Side-chain substitutions in a nanobody modelled against a DUF3572 family protein

The starting design was a 124-residue nanobody (VHH) whose CDR loops lay against a largely helical face of a DUF3572 family protein from Alphaproteobacteria, or possibly one domain of it. All structures and effects on binding reported here came from prediction, and none was measured in a laboratory.

Target sequence: MDKDRAEIISINCLSFIAADEKYLAGYLNLTGTDIYQLKKNTENPDEMPSILASVLDYLMQNETYLIEFSEVYEVDPTDIQKARRLFPGADLF

Starting nanobody: QVQLQESGGGLVQAGGSLRLSCAASEHISYIDALGWFRQAPGKEREFVAAIYTFVSRTYYADSVKGRFTISRDNAKRTQYLQMSSLKPEDTAVYYCAAFRFSSRDPRDADKTYWGQGTQVTVSS

Here is the predicted structure of the unmutated complex.
Amino acid sequence: MDKDRAEIISINCLSFIAADEKYLAGYLNLTGTDIYQLKKNTENPDEMPSILASVLDYLMQNETYLIEFSEVYEVDPTDIQKARRLFPGADLF
Amino acid sequence: QVQLQESGGGLVQAGGSLRLSCAASEHISYIDALGWFRQAPGKEREFVAAIYTFVSRTYYADSVKGRFTISRDNAKRTQYLQMSSLKPEDTAVYYCAAFRFSSRDPRDADKTYWGQGTQVTVSS
């Protein structure tokens, strides 16, 4: 999977989570941040890769959310796992 | 009944600038991108520029990189295309769009809402 496609998938995951209050609240609570800091950090090129990694991890840890995203965006769930490998922290665990 | 209304098109000399605007009549569910496409006579509609609705990530066609800038104001439900250093080859009908990015290619949109189009003519 090339980096451009992995970025598109990951930003689409972020957009999907941000569009639902329950998904967004769960993500913010898990990562210990708030919506204002999240938006600010997405504008920082140095922070964005870590944000995208954490978004993919959040989605993959929640099978119901993963399936729903995959259906809405017509993405194979295995491509989400492949995209994760191109972002920071992929080799931990 | 979502409607996208474009403005700012017209006739301009080569090297000139134009700013296109597009406003949505109401909030649009299940989209993640705002953008512009264009169609010259006898050609297929082609991607010009897009921006995500949540993050400030942008994409441009190679032919317009460095000359065109897309932006948005979510509070006004409005997007803008600033066109600079215009060339005769930029002559086309420009369509405002609201869409969902394809997971494969930003130029391959799903669930697209279209404006009516605005003519941009660049004279030499």
């Amino acid at each position: 999977m090339d980096k451009d496609r992995a970025e598109i998938i990951s930003i689409n995951c972020l957009s999907f989570i941000a569009a639902d209050e329950k998904y967004l609240a769960g993500y913010l609570n898990l990562t210990g941040t708030d919506i204002y800091q999240l938006k600010k950090n997405t504008e920082n090129p140095d922070e964005m890769p870590s944000i995208l990694a954490s978004v993919l991890d959040y989605l993959m840890q929640n099978e119901t959310y993963l399936i729903e995203f995959s259906e809405v965006y017509e993405v194979d769930p295995t491509d989400i796992q492949k995209a994760r490998r191109l972002f920071p922290g992929a080799d931990l665990f | 009944q979502v409607q996208l209304q474009e403005s700012g098109g017209g006739l301009v000399q080569a090297g000139g600038s134009l700013r296109l605007s597009c406003a949505a009549s109401e909030h649009i569910s299940y989209i993640d991108a705002l953008g512009w496409f264009r169609q010259a006579p006898g050609k297929e509609r082609e991607f010009v520029a897009a921006i995500y609705t949540f993050v400030s990530r942008t994409y441009y066609a190679d032919s317009v990189k460095g000359r065109f800038t897309i932006s948005r104001d979510n509070a006004k439900r409005t997007q803008y295309l600033q066109m600079s250093s215009l060339k005769p080859e930029d002559t086309a009908v420009y369509y405002c769009a609201a869409f969902r990015f394809s997971s494969r290619d930003p130029r391959d949109a799903d669930k697209t809402y279209w404006g009516q189009g605005t003519q941009v003519t660049v004279s030499s």

Numbering is sequential along each chain, not an antibody scheme, and residues belong to the nanobody unless marked as the target's. CDR2 supplied most of the nonpolar contact through Y52, F54 and V55, the last resting against target T42 and M48, while R57 formed a salt bridge with target E7. D32 in CDR1 and R100 in CDR3 met target Y73, P106 lay against target I8, and D110 sat near the like-charged target E74. This design served as the first baseline, and each variant was built from and compared with the best design so far.

The first variant was Y52L+F54D+S56G+S102Y. Y52 had covered target I11 and hydrogen-bonded to target N12, F54 had nestled among target L14, A18, I35 and K39, and the serines had made only glancing contact. The combination was predicted to diminish binding, and no reliable pose emerged. A carboxylate in the mostly hydrophobic site of F54 was a plausible cause, though the substitutions could not be separated.

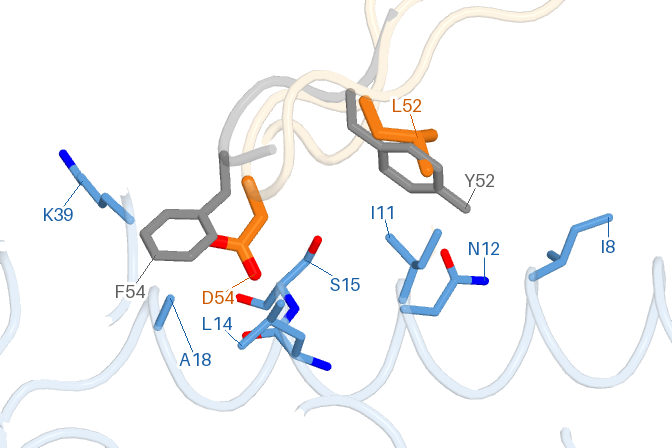
F54D and Y52L laid onto the earlier pose near target I11, N12, L14 and A18, with old side chains gray, new ones orange and target residues blue. In every panel, a dashed line is a polar contact in that particular model; the description keeps to bonds found in a majority of the models.

In D32N+D108R, D32 had been hydrogen-bonded to target Y73, while D108 had no lasting contact. Predicted affinity was essentially unchanged, and the baseline stayed. N32 kept the bond and added one to target N12, and R108 remained off the interface. The bond to the tyrosine apparently did not require a charge.

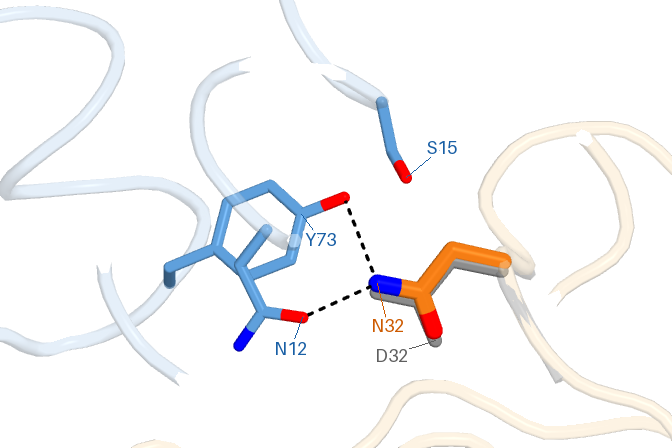
D32N beside target N12, S15 and Y73.

S103K replaced a serine that had made a backbone hydrogen bond with target R5. The calculation disfavored it and could not place the nanobody with confidence. A long cationic side chain may have been crowded here, or repelled by the arginine.

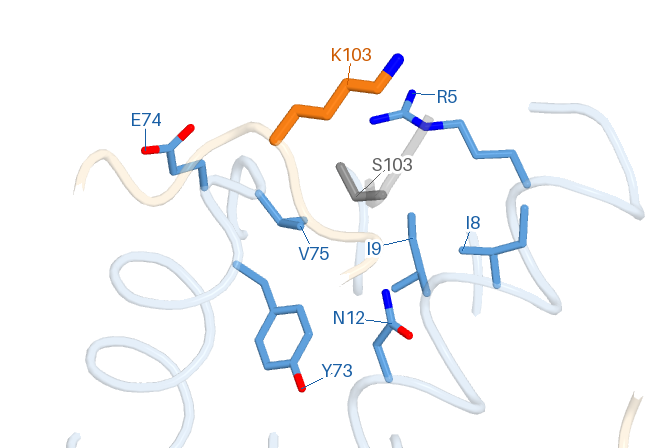
S103K laid onto the earlier pose near target R5, I8, N12 and Y73.

S103M exchanged the same serine, the backbone partner of target R5, for an uncharged residue. Predicted affinity decreased, again without a dependable pose. Since methionine and lysine both fared poorly, size seemed a better explanation than charge.

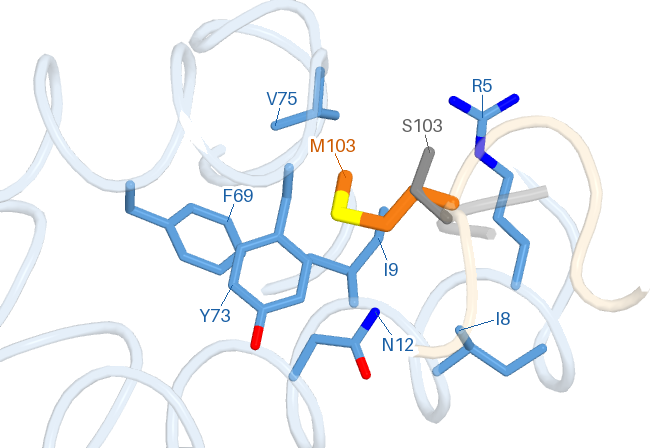
S103M with target R5, I8, I9 and Y73.

S102G+R104S altered the flanking residues. S102 had grazed target I8 and N12, and R104 had only brushed target R5. The pair was predicted to boost binding greatly and became the baseline. S104 made backbone hydrogen bonds with target R5 and N12, while G102 lay lightly against target V72 and Y73. Elsewhere, Y59 gained contact with target D4 and E7, and F101 with target F16, whereas R100 left target Y73 and S103 lost its bond to target R5. Smaller residues probably let CDR3 settle differently, perhaps helped by removing a positive charge near the target's arginine, but neither substitution was tested alone.

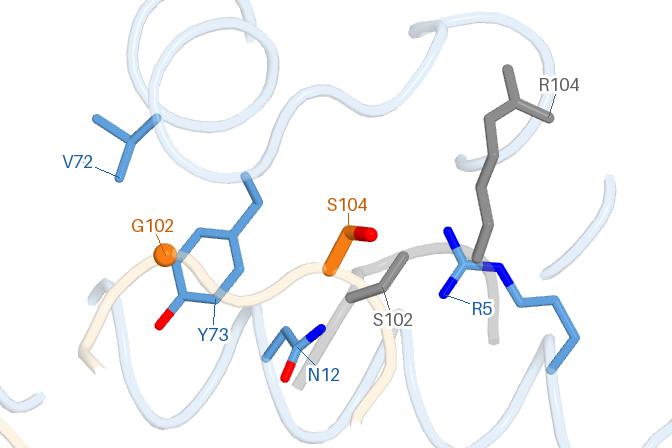
R104S and S102G near target R5, N12, V72 and Y73, with the old binder laid onto the new pose.

Y52F removed the hydroxyl from the ring that lay on target I11 and hydrogen-bonded to target N12. Predicted affinity increased, and the substitution was carried forward. F52 gave up the bond but contacted both target I8 and I11. The position seemed to benefit more from a nonpolar ring against these isoleucines than from the polar link.

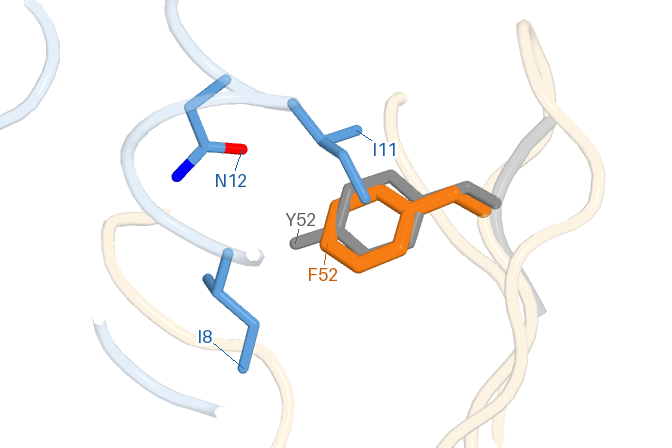
Y52F beside target I8, I11 and N12.

F54V+R107K changed the phenylalanine among target L14, A18, I35 and K39, along with an arginine lying against target I8. The calculation strongly disfavored this variant and found no trustworthy arrangement. Valine was probably too short to fill the space left by the ring, although the lysine may have contributed.

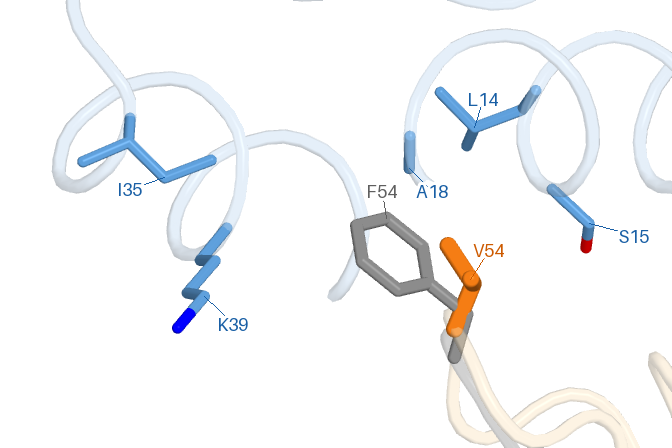
F54V with target L14, A18, I35 and K39.

F54L+Y59K+G102S+D105Y touched both main loops. F54 occupied its hydrophobic site, Y59 leaned on target D4 and I8 and hydrogen-bonded to target E7, and G102 skimmed target V72 and Y73. D105 formed a salt bridge with target R5 and touched target I8. Predicted affinity decreased sharply, leaving the pose unresolved. Two aromatic rings and a salt bridge had been removed together, so no single cause could be assigned.

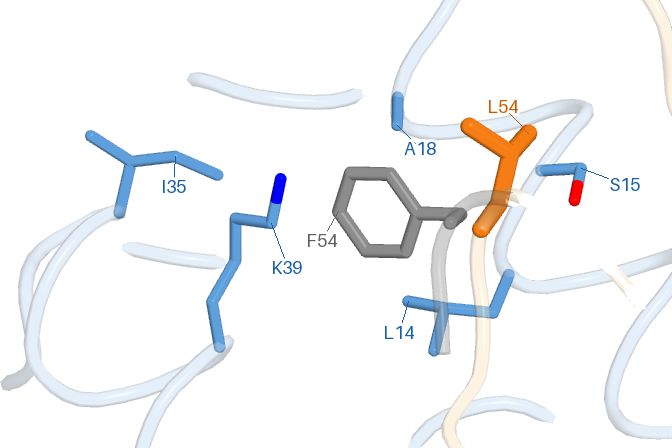
F54L laid onto the earlier pose near target L14, A18, I35 and K39.

Y59N+G102N+D105E+K111Y revisited the tyrosine at target D4, E7 and I8, the lightly touching glycine and the aspartate paired with target R5. It also replaced a lysine hydrogen-bonded to the backbone of target V72. The set was predicted to diminish binding severely, and its placement was uncertain. Asparagine likely could not match the tyrosine's reach, but any of the other changes might have mattered as much.

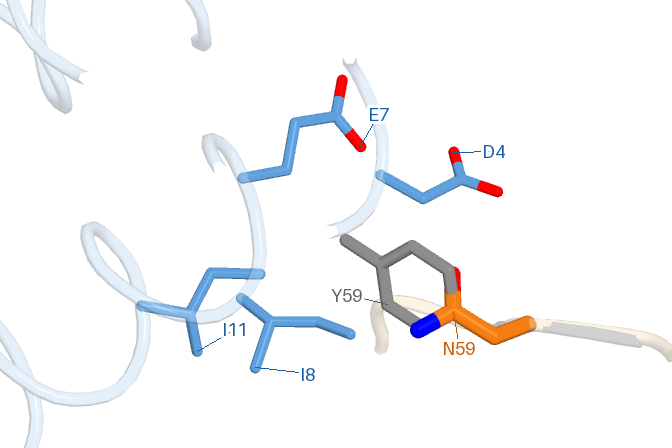
Y59N laid onto the earlier pose near target D4, E7, I8 and I11.

Y59F+G102I took away the hydroxyl of the tyrosine bonded to target E7 and enlarged the glycine near target V72 and Y73. It was heavily disfavored by the calculation. F59 retained target I8 but lost target D4 and E7, and I102 only grazed target Y73. F101 came away from target F16, A19 and V72, although F54 gained a backbone bond with target K39. The hydroxyl may have been useful here, unlike at position 52, or the branched isoleucine may have displaced CDR3.

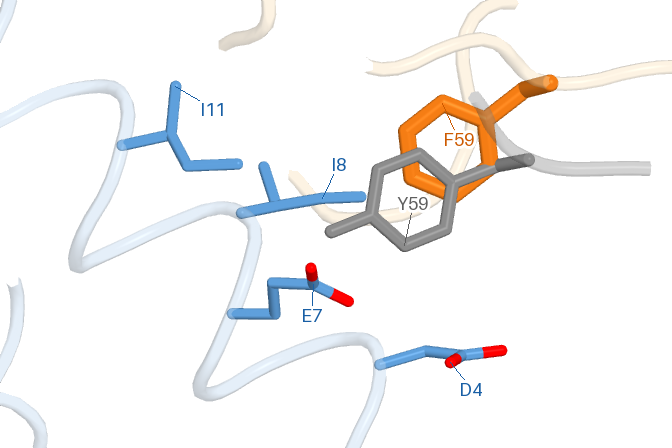
Y59F beside target D4, E7, I8 and I11.

In Y59V+S104P, the tyrosine at target D4, E7 and I8 was changed together with the serine that made backbone bonds with target R5 and N12. A large decrease in affinity was predicted. P104 preserved those bonds, but V59 had no steady contact. New contacts of F54 with target L38 and K111 with target E74 did not compensate. Loss of the tyrosine was the more visible explanation, though proline might also have strained the loop.

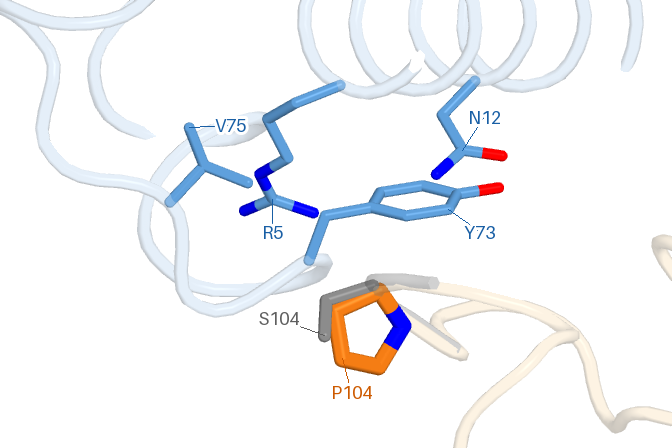
S104P with target R5, N12, Y73 and V75.

S103P+S104R replaced two serines, both now making backbone bonds with target N12 and the second also with target R5. Predicted affinity fell steeply. P103 lay against target Y73 and E74 without its former bond, and R104 kept only the bond to target N12. D32 also lost its packing against target Y73, and F101 against target A19. Rigidity and bulk probably disturbed the fit of this turn.

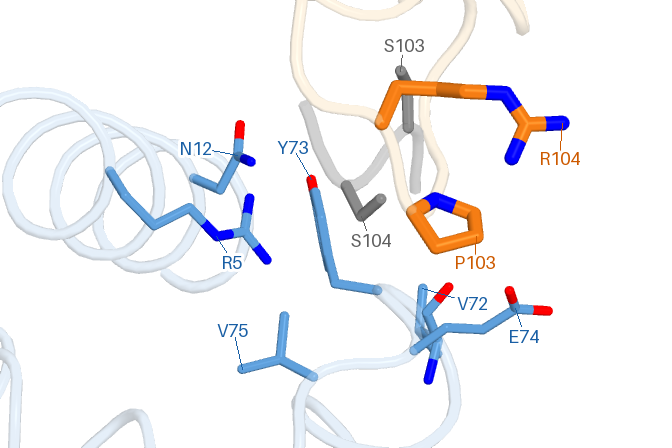
S104R and S103P near target R5, N12, Y73 and E74.

Next came I28P+V55I+R57H+F101E. I28 had no steady contact, V55 touched target I11, T42 and M48, and R57 paired with target E7 while lying on target I11. F101 spanned target F16, A19, V72 and Y73. The calculation favored the combination, which became the baseline. I55 additionally reached target L14, and H57 hydrogen-bonded to target E7 while contacting target I11 and M48. P28 stayed off the interface, E101 retained only target Y73, and K111 gained a salt bridge with target E74. Fuller packing by CDR2 may have outweighed the loss of the F101 ring, but the individual contributions were unknown.

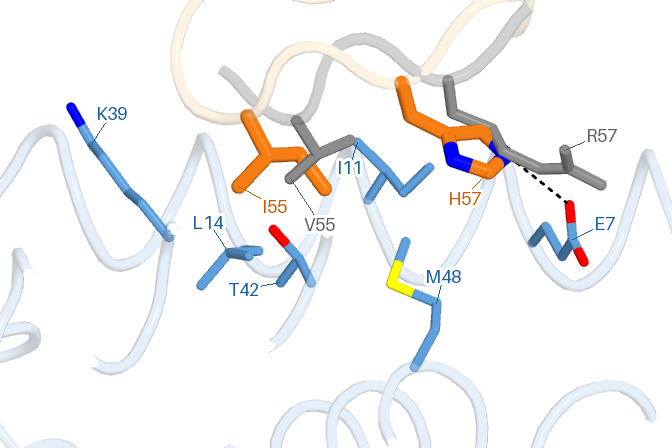
V55I and R57H with target E7, I11, L14, T42 and M48.

D32S+E101M+S104Y+K111Y changed two acidic residues touching target Y73, the serine bonded to target R5 and N12, and the lysine linked to target V72 and E74. It was predicted to diminish binding substantially. S32 and Y111 had no persistent contacts, and S103 lost its bond to target N12. M101 added target A19, and Y104 kept bonds to target R5 and N12 while reaching target V75. These gains seemingly could not offset the lost polar links, even with D110 no longer close to target E74.

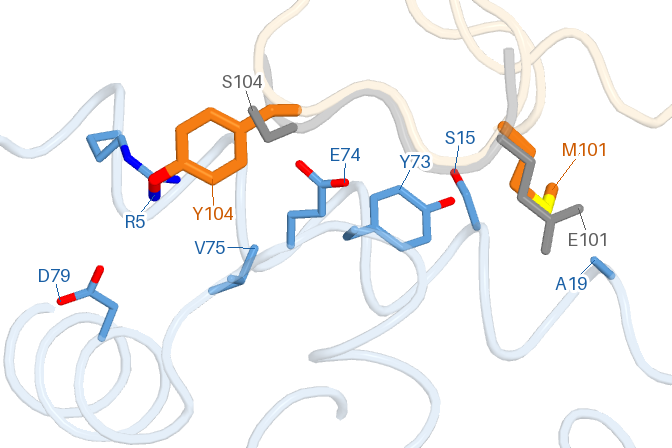
S104Y and E101M near target R5, A19, Y73 and V75.

H57N replaced the histidine that hydrogen-bonded to target E7 and lay against target I11 and M48. This single substitution caused a large decrease in predicted affinity, with no credible pose. Arginine and histidine could both combine a polar contact with a broad packing surface, which the smaller asparagine presumably could not.

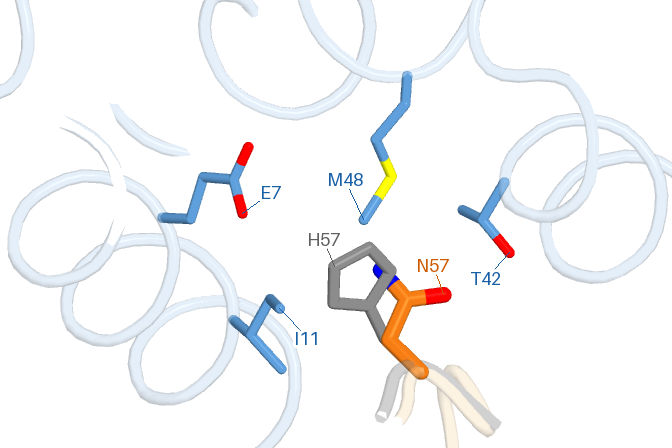
H57N laid onto the earlier pose near target E7, I11, T42 and M48.

F54L+D105E altered the ring against target L14, A18 and K39, and the aspartate that paired with target R5 and touched target I8. Predicted affinity dropped markedly, and the pose could not be established. Although hydrophobicity and charge were conserved, side-chain shape or length appeared to matter at one or both positions.

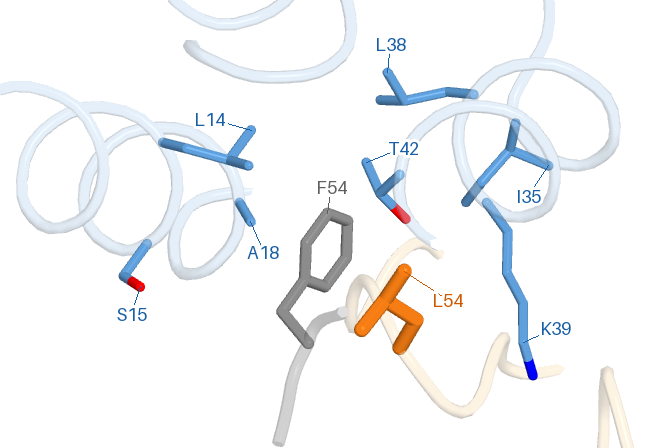
F54L with target L14, A18, I35 and K39.

The best design overall therefore carried I28P+Y52F+V55I+R57H+F101E+S102G+R104S. It had a confidently modelled interface and was predicted to bind far better than the start.

Final nanobody: QVQLQESGGGLVQAGGSLRLSCAASEHPSYIDALGWFRQAPGKEREFVAAIFTFISHTYYADSVKGRFTISRDNAKRTQYLQMSSLKPEDTAVYYCAAFREGSSDPRDADKTYWGQGTQVTVSS

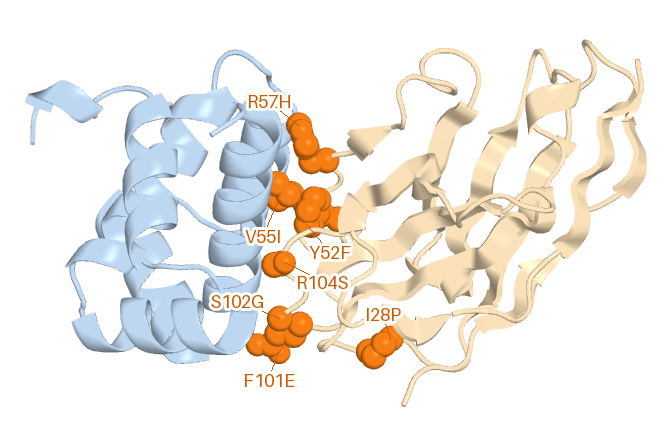
The final complex, with the target pale blue, the binder pale orange and side chains that differ from the start as orange spheres.

Taken together, the predictions favored a well-filled hydrophobic CDR2 surface: F52 against target I8 and I11, F54 against target L14, A18 and K39, and I55 reaching target I11, L14, T42 and M48. Beside it, they favored H57 and Y59, which each combined packing with a hydrogen bond to target E7. In CDR3, the preferred pattern was a small glycine-serine-serine stretch at 102–104, making backbone bonds with target R5 and N12. Around it, D105, R107 and K111 complemented the charges of target R5, D4 and E74, respectively, while position 32 bonded to target Y73 as either aspartate or asparagine.

The clearest things to avoid, according to the calculations, were long side chains at 103 and asparagine at 57. Every variant that replaced F54, Y59, G102 or D105 was also disfavored, although always with other substitutions present, so the case for keeping each was suggestive rather than isolated.